The target was the PTS EIIA type-4 domain-containing protein: MKRILIIASHEKMADGMKDTLNFISGGIQETIALSAYVDNRPVEEAVDEVMDGFEGEDEVVVLTDLMVGSVNQKFFKYRTRPHTHIVSGMNLPLAFQIAMEPQGKYITEERMKEIIETAKEELKYVNEVSNDEDEEDE

The starting binder was a nanobody, numbered sequentially along its chain: QVQLVESGGGLVQPGGSLRLSCVASGFTISGTVINWFRQAPGKEREFVAGVNFRINLIYYADSVKGRFTVSRDDAKNTVYLQMNSLKPEDTGVYYCKRAGYNPDRNLWGQGTQVTVSS

The predicted pose of the binder on its target:
Amino acid sequence: MKRILIIASHEKMADGMKDTLNFISGGIQETIALSAYVDNRPVEEAVDEVMDGFEGEDEVVVLTDLMVGSVNQKFFKYRTRPHTHIVSGMNLPLAFQIAMEPQGKYITEERMKEIIETAKEELKYVNEVSNDEDEEDE
Amino acid sequence: QVQLVESGGGLVQPGGSLRLSCVASGFTISGTVINWFRQAPGKEREFVAGVNFRINLIYYADSVKGRFTVSRDDAKNTVYLQMNSLKPEDTGVYYCKRAGYNPDRNLWGQGTQVTVSS
């Protein structure tokens, strides 16, 4: 079994996030970008086609742009699929941490929640950050 | 002839240290991404640590953060992986990989065995 990261968005955000993730990491995680509304294809068809391409034991992590949006809505039915995580409101640190997670081991719900909390901490109001907190080059 | 050659593996007791080397030939490591992976028997390769030389970013898997350190020697065209506080679960074959612009141009080393006896 393998992990596939799906980055899905309205417009080209997903392509940009995938490209940035691969640029930074050197492509350590197999990633599919689904950029909806860039053509006339119905969003639900694009989502279903991507999701149909996985084996039942594959781990699928879906990152979407907006919780209350048509892209996330079309993925919502897949939240009950085995080995599937859906996270809305993505940022690059979230995608990067998922890419670094060990292959061949399913991410547990508890681990996914830890990853999400860490990714939320990257939303910082930099004007309030002290100089003592800017050491890390990661 | 473009290649990566790993060395420095061996047998070590838990709590011990090893330093792995990844020597590049046929290209310079500056401006590239070099990632370390490991593979335990019967398991898939897993990411360990990496460096993007273009933006000077070093990053680690959580399982090794604080114990492993990546460094480089540009004059020797070499990336190092310093592994401290080694645990039996660190056992495996360690590979360095250069990311290609095209996935078909990814370059892997042959690997070096690390064994941490329990």

All structures and effects described here were predicted by computation, and none was measured.

## Candidate 1: L57I/Y59N

Both replacements lay in the nanobody's CDR2. L57 grazed target I24 and F96, while Y59 hydrogen-bonded to the backbone of target S25 and rested against F96 and M100. Relative to the starting design, the first reference, the modelled interface deteriorated sharply. The binder could not be placed reliably, perhaps because asparagine has neither tyrosine's reach nor its broad nonpolar face.

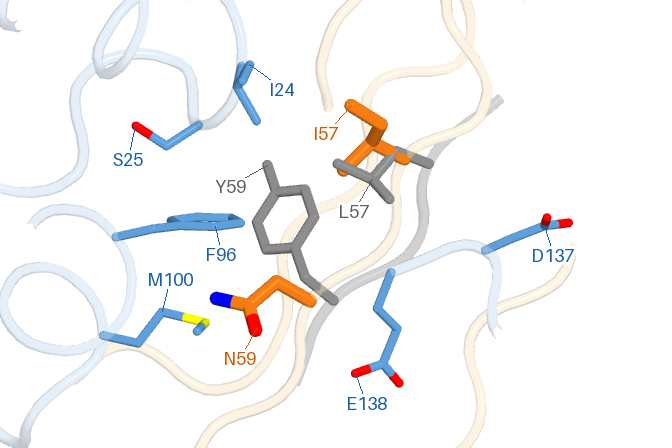
L57I/Y59N overlaid on the reference pose near target I24, S25, F96 and M100, with old side chains gray, new ones orange and target residues blue. In every panel, a dashed line is a polar contact in that particular model; the text follows the consensus of the predictions, so the two can differ.

## Candidate 2: Y59V/A99Q

The same tyrosine became valine, and CDR3 residue A99, which lay against target G26, became glutamine. The predicted effect was strongly negative, and no dependable binding mode emerged. Valine cannot form a side-chain hydrogen bond, and glutamine may have crowded the target loop containing G26.

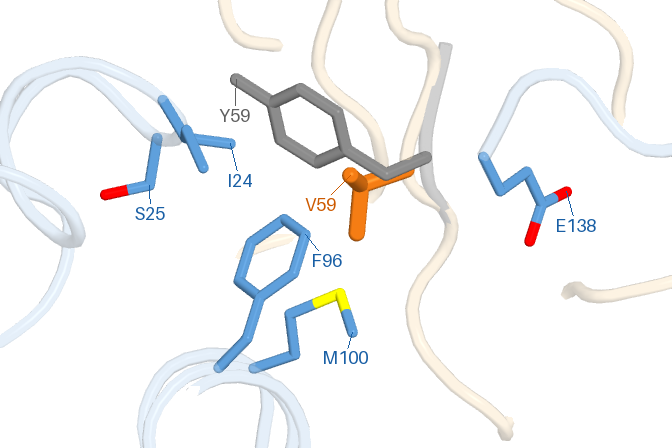
Y59V overlaid on the reference pose near target S25, F96 and M100.

## Candidate 3: V33M/Y59K

V33 in CDR1 also touched target G26, and was replaced together with Y59, the partner of target S25. This pair was predicted to impair binding severely, leaving the complex ill defined. Lysine is long and can donate hydrogen bonds, but a flexible, charged chain was probably a poor match for target F96 and M100.

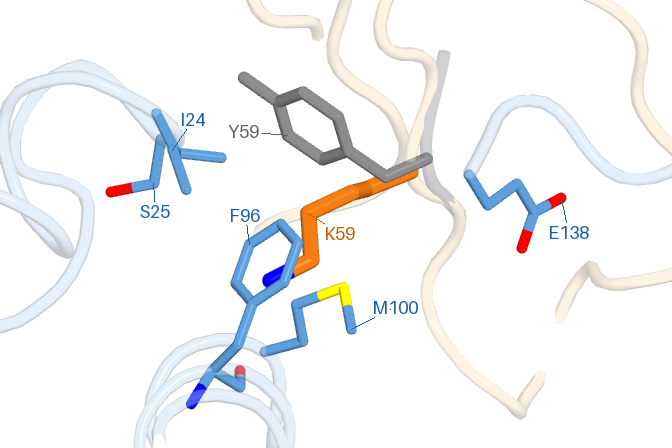
V33M/Y59K, showing position 59 overlaid on the reference pose beside target S25, F96 and M100.

## Candidate 4: Y59H/K97H

Histidine replaced both Y59, on the target's hydrophobic patch, and K97, a CDR3 residue only just in contact with target G26. The candidate was far inferior by the score, and its placement was uncertain. Although aromatic and polar, histidine may be too short to bridge target S25 and the patch as tyrosine did.

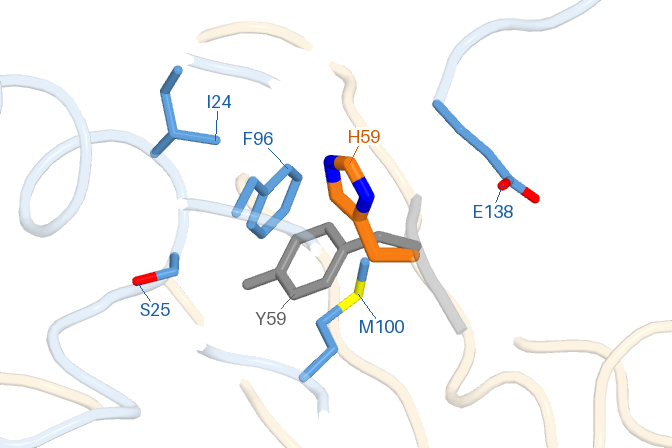
Y59H overlaid on the reference pose near target S25, F96 and M100.

## Candidate 5: I55M/L57N

In CDR2, I55 leaned on target F23, and L57 brushed target I24 and F96. Replacing them was expected to reduce affinity greatly. No reliable complex was obtained. A more flexible chain at 55 or a polar amide at 57 could each have loosened the fit against these nonpolar residues.

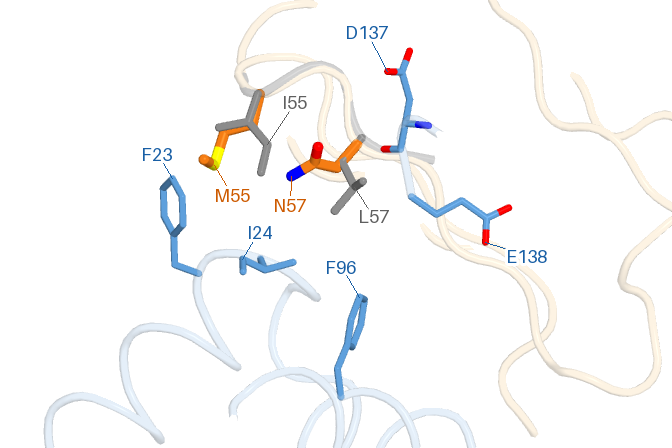
I55M/L57N overlaid on the reference pose near target F23, I24 and F96.

## Candidate 6: N35Y/Y59F

N35 in CDR1 and Y59 both hydrogen-bonded to the backbone of target S25. With tyrosine and phenylalanine in their places, the modelled interface deteriorated, and the binder's position became doubtful. Phenylalanine kept the ring but lacked the hydroxyl, while tyrosine was much bulkier than asparagine, so both bonds may have been lost.

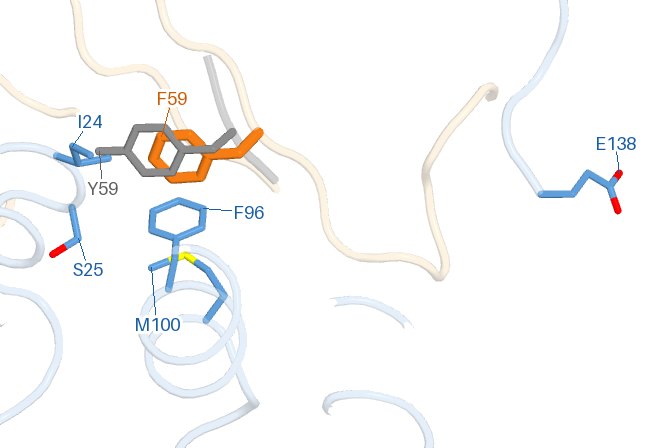
Y59F near target S25, F96 and M100.

## Candidate 7: R54Q/Y101M

R54 in CDR2 lay against target F23, whereas Y101 in CDR3 had no persistent partner on the target. The predicted effect was strongly positive, and this candidate became the reference. Q54 kept the F23 contact, and M101 likewise found no regular partner. The replacements removed a positive charge and a large ring, but the contacts did not explain the gain.

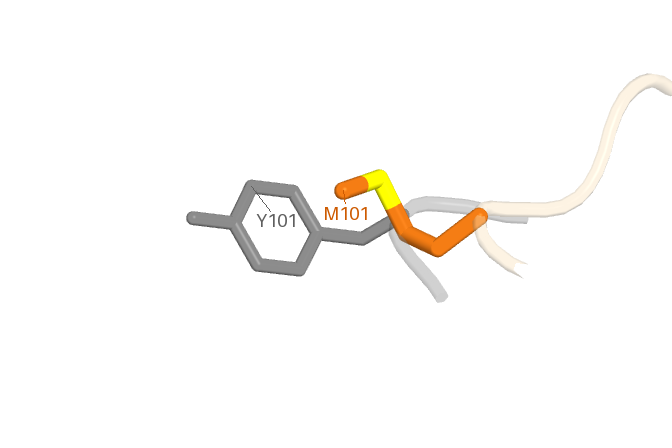
Y101M, with no target residue close enough to be drawn.

## Candidate 8: L57I/Y59L

On the new reference, L57 again became isoleucine at the margin of target I24 and F96, and Y59 became leucine. The pair was predicted to impair binding markedly and gave no trustworthy arrangement. Leucine could offer hydrophobic surface to target F96 and M100, but no hydrogen bond to S25.

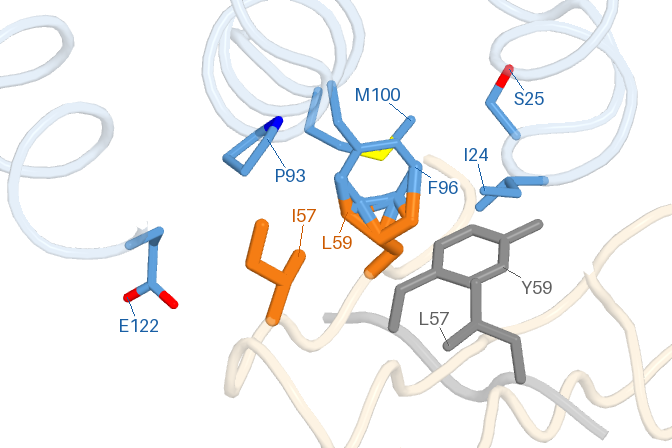
L57I/Y59L near target I24, S25, F96 and M100.

## Candidate 9: V33Y/L57F

Aromatic rings replaced V33, against target G26, and L57, lightly touching target I24 and F96. The modelled interface deteriorated badly, with no settled position for the binder. Glycine lets a partner approach the backbone closely, so there may have been little room for tyrosine at 33. Phenylalanine could also have contributed.

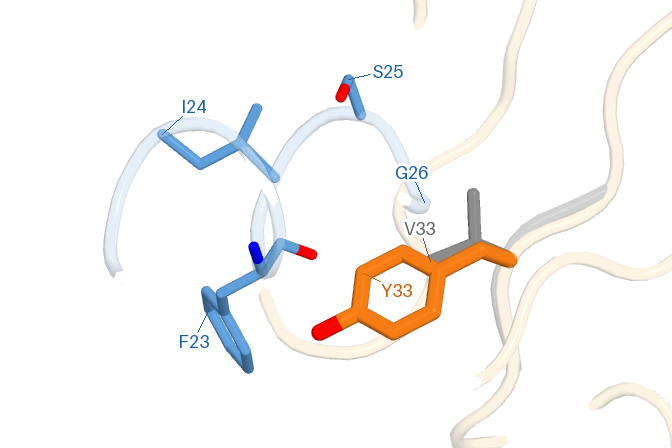
V33Y overlaid on the reference pose beside target F23 through G26.

## Candidate 10: N52T/A99S

N52 in CDR2 hydrogen-bonded to the backbone of target F23 and I24, and A99 met target G26. Although both replacements were chemically modest, they were expected to reduce affinity substantially. The complex could not be modelled with confidence. Threonine's shorter reach probably could not reproduce the amide's bonds, and serine added a little bulk near the target loop.

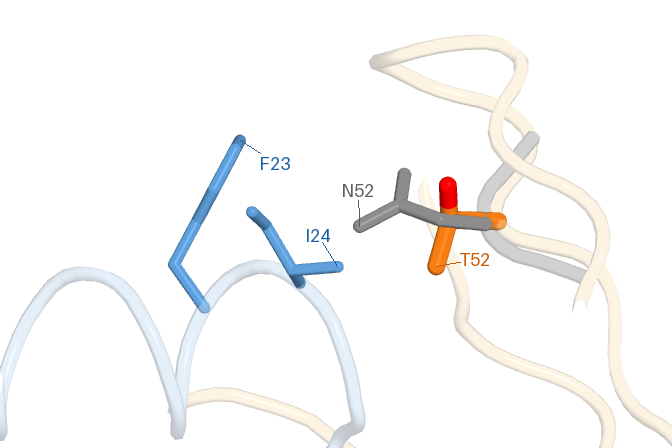
N52T overlaid on the reference pose near target F23 and I24.

## Candidate 11: A99G/D104E

Within CDR3, A99 lost the methyl group beside target G26, and D104, which had no lasting target contact, was lengthened. The modelled interface improved, and both replacements entered the reference. G99 touched target G26 only lightly, but neighbouring G100 gained a backbone-to-backbone hydrogen bond with it, while E104 remained unengaged. Glycine's small size and flexibility plausibly let the two backbones meet, although it was not tested alone.

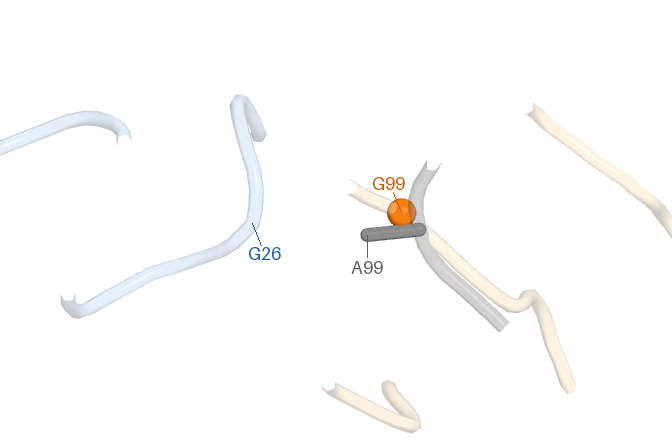
A99G beside target G26.

## Candidate 12: N52Y/G99H

Rings were introduced at N52, the partner of the target F23 and I24 backbone, and at G99, which skimmed target G26. By the score, the result was far inferior. No credible binding mode remained, consistent with bulky side chains obstructing two close approaches to the target's main chain.

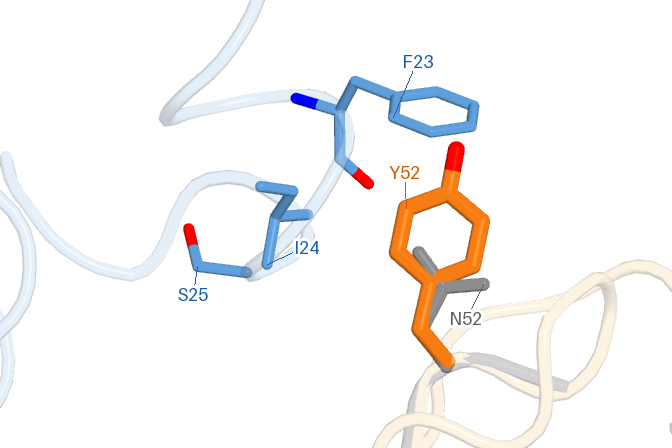
N52Y overlaid on the reference pose near target F23, I24 and S25.

## Candidate 13: N52I/M101H

In the current reference, M101 had settled against target D19, N22 and F23. It became histidine, while the hydrogen-bonding N52 became isoleucine. The predicted effect was heavily negative, and the binder's placement was unresolved. Isoleucine's inability to bond to the target backbone offered a likely reason, so little could be concluded about histidine.

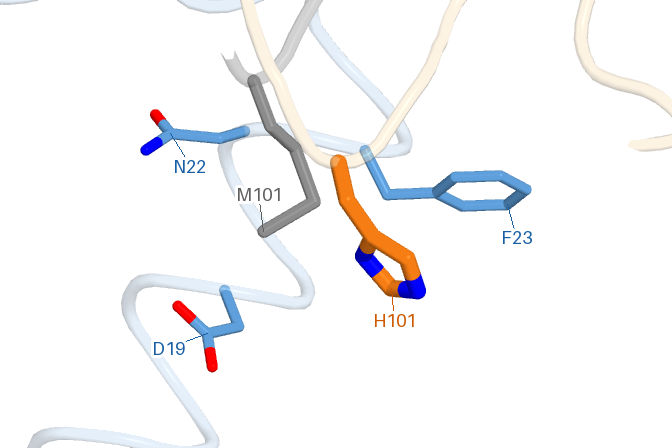
M101H near target D19, N22 and F23.

## Candidate 14: G100S/M101S

Serine replaced G100, whose backbone bonded to target G26, and M101, which lay along target D19, N22 and F23. This pair was expected to enhance affinity and was carried into the reference. S100 preserved the backbone bond, S101 merely grazed target N22, and binder N35 gained a contact with target I28. Methionine's contacts thus appeared dispensable, and the serines may have let the binder seat better against the target loop.

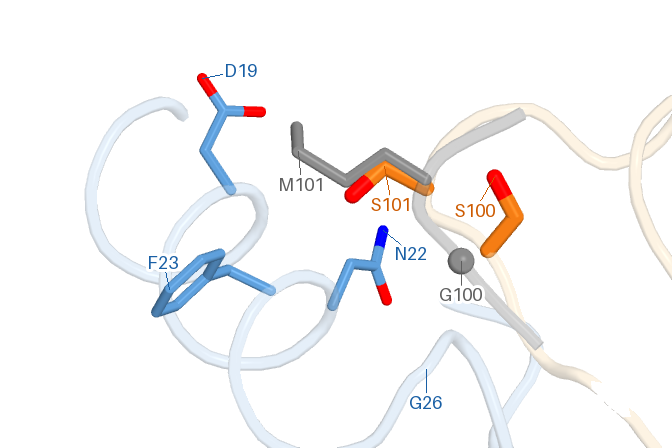
G100S/M101S near target D19, N22, F23 and G26.

## Candidate 15: V33Y/N52F

V33, beside target G26, and N52, bonded to target F23 and I24, both became aromatic. The replacements were predicted to impair binding profoundly, and no convincing complex formed in the model. Phenylalanine removed the hydrogen-bonding amide, and either ring may have been too large for its site.

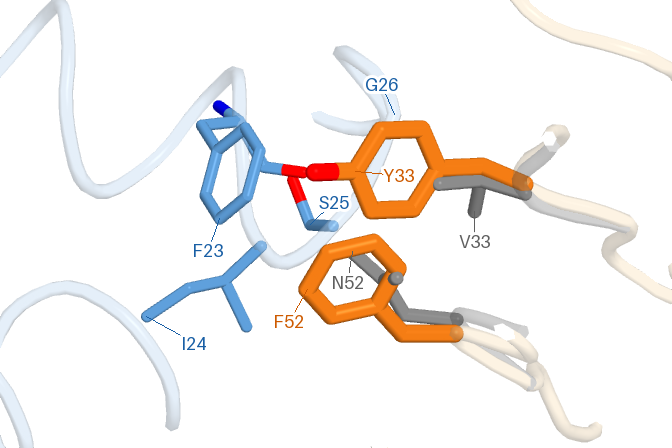
V33Y/N52F overlaid on the reference pose beside target F23 through G26.

## Candidate 16: I55W/G99S

Tryptophan replaced I55 against target F23, and serine replaced G99 at the edge of target G26. The modelled interface deteriorated steeply, leaving the binder's orientation in doubt. The indole may have been too bulky, or serine may have disturbed the close backbone approach that glycine seemed to permit.

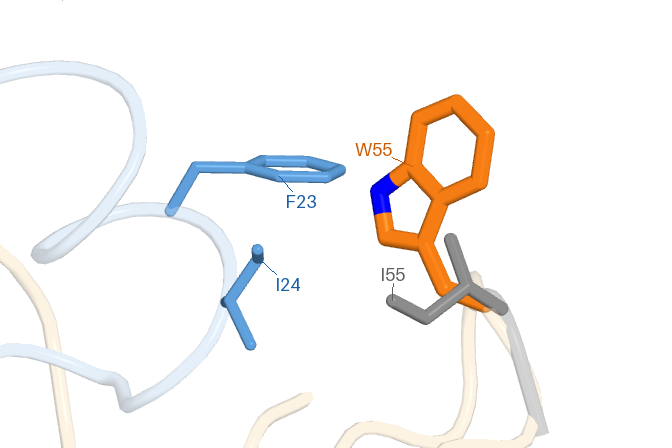
I55W overlaid on the reference pose near target F23 and I24.

## Candidate 17: N35L/S101R

N35 bonded to the backbone of target S25 and touched I28, while S101 had only a faint contact with target N22. This candidate was inferior by the score. L35 retained the I28 contact but lost the hydrogen bond, and R101 still only brushed N22. Since leucine resembles asparagine in size, the missing polar group was the likelier cause.

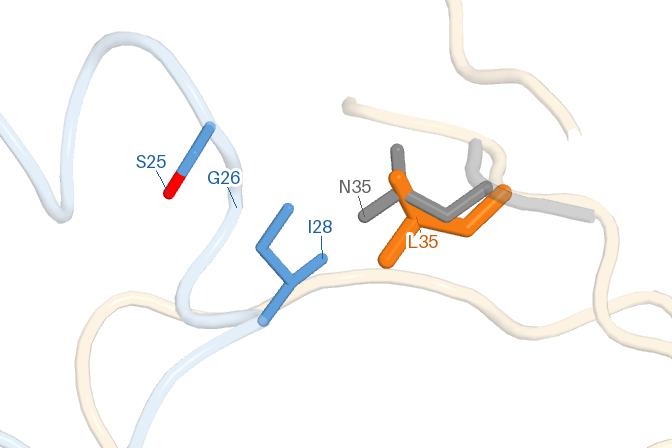
N35L near target S25, G26 and I28.

## The resulting design

Candidate 14 was best overall, carrying R54Q/A99G/G100S/Y101S/D104E relative to the start. It was far superior to the starting design by the score, and its interface was predicted with confidence.

Its sequence was: QVQLVESGGGLVQPGGSLRLSCVASGFTISGTVINWFRQAPGKEREFVAGVNFQINLIYYADSVKGRFTVSRDDAKNTVYLQMNSLKPEDTGVYYCKRGSSNPERNLWGQGTQVTVSS

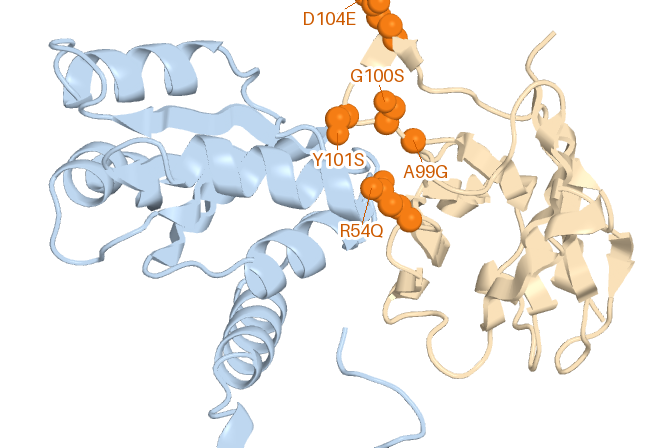
The final complex, with the target pale blue, the binder pale orange and the side chains that differ from the start as orange spheres.

## What the predictions favored

The predictions favored a binder that recognized the target's backbone from F23 to G26, where a helix gives way to a loop. Binder N52 bonded to F23 and I24, N35 and Y59 to S25, and the main chain of S100 to G26. This called for asparagine at 35 and 52, and at 59 for tyrosine, whose ring also covered target F96 and M100. Every candidate that altered one of these three side chains lost ground, though always with a second replacement present.

Around these bonds, the favored binder kept compact V33 against target G26, Q54 and I55 against target F23, and leucine at 57, with small residues at 99 to 101. Framework F37 and F47 covered target I28, F47 also touched target M100, and D62 formed a salt bridge with target R111 despite the like charge of target E101 nearby. Binder E44 bonded to the backbone of target M1, and E46 met target P102. These framework positions were never varied.

The predictions argued against giving up hydrogen bonds to the target backbone for hydrophobic contact, and against adding bulk at binder positions 33, 52, 55 or 99.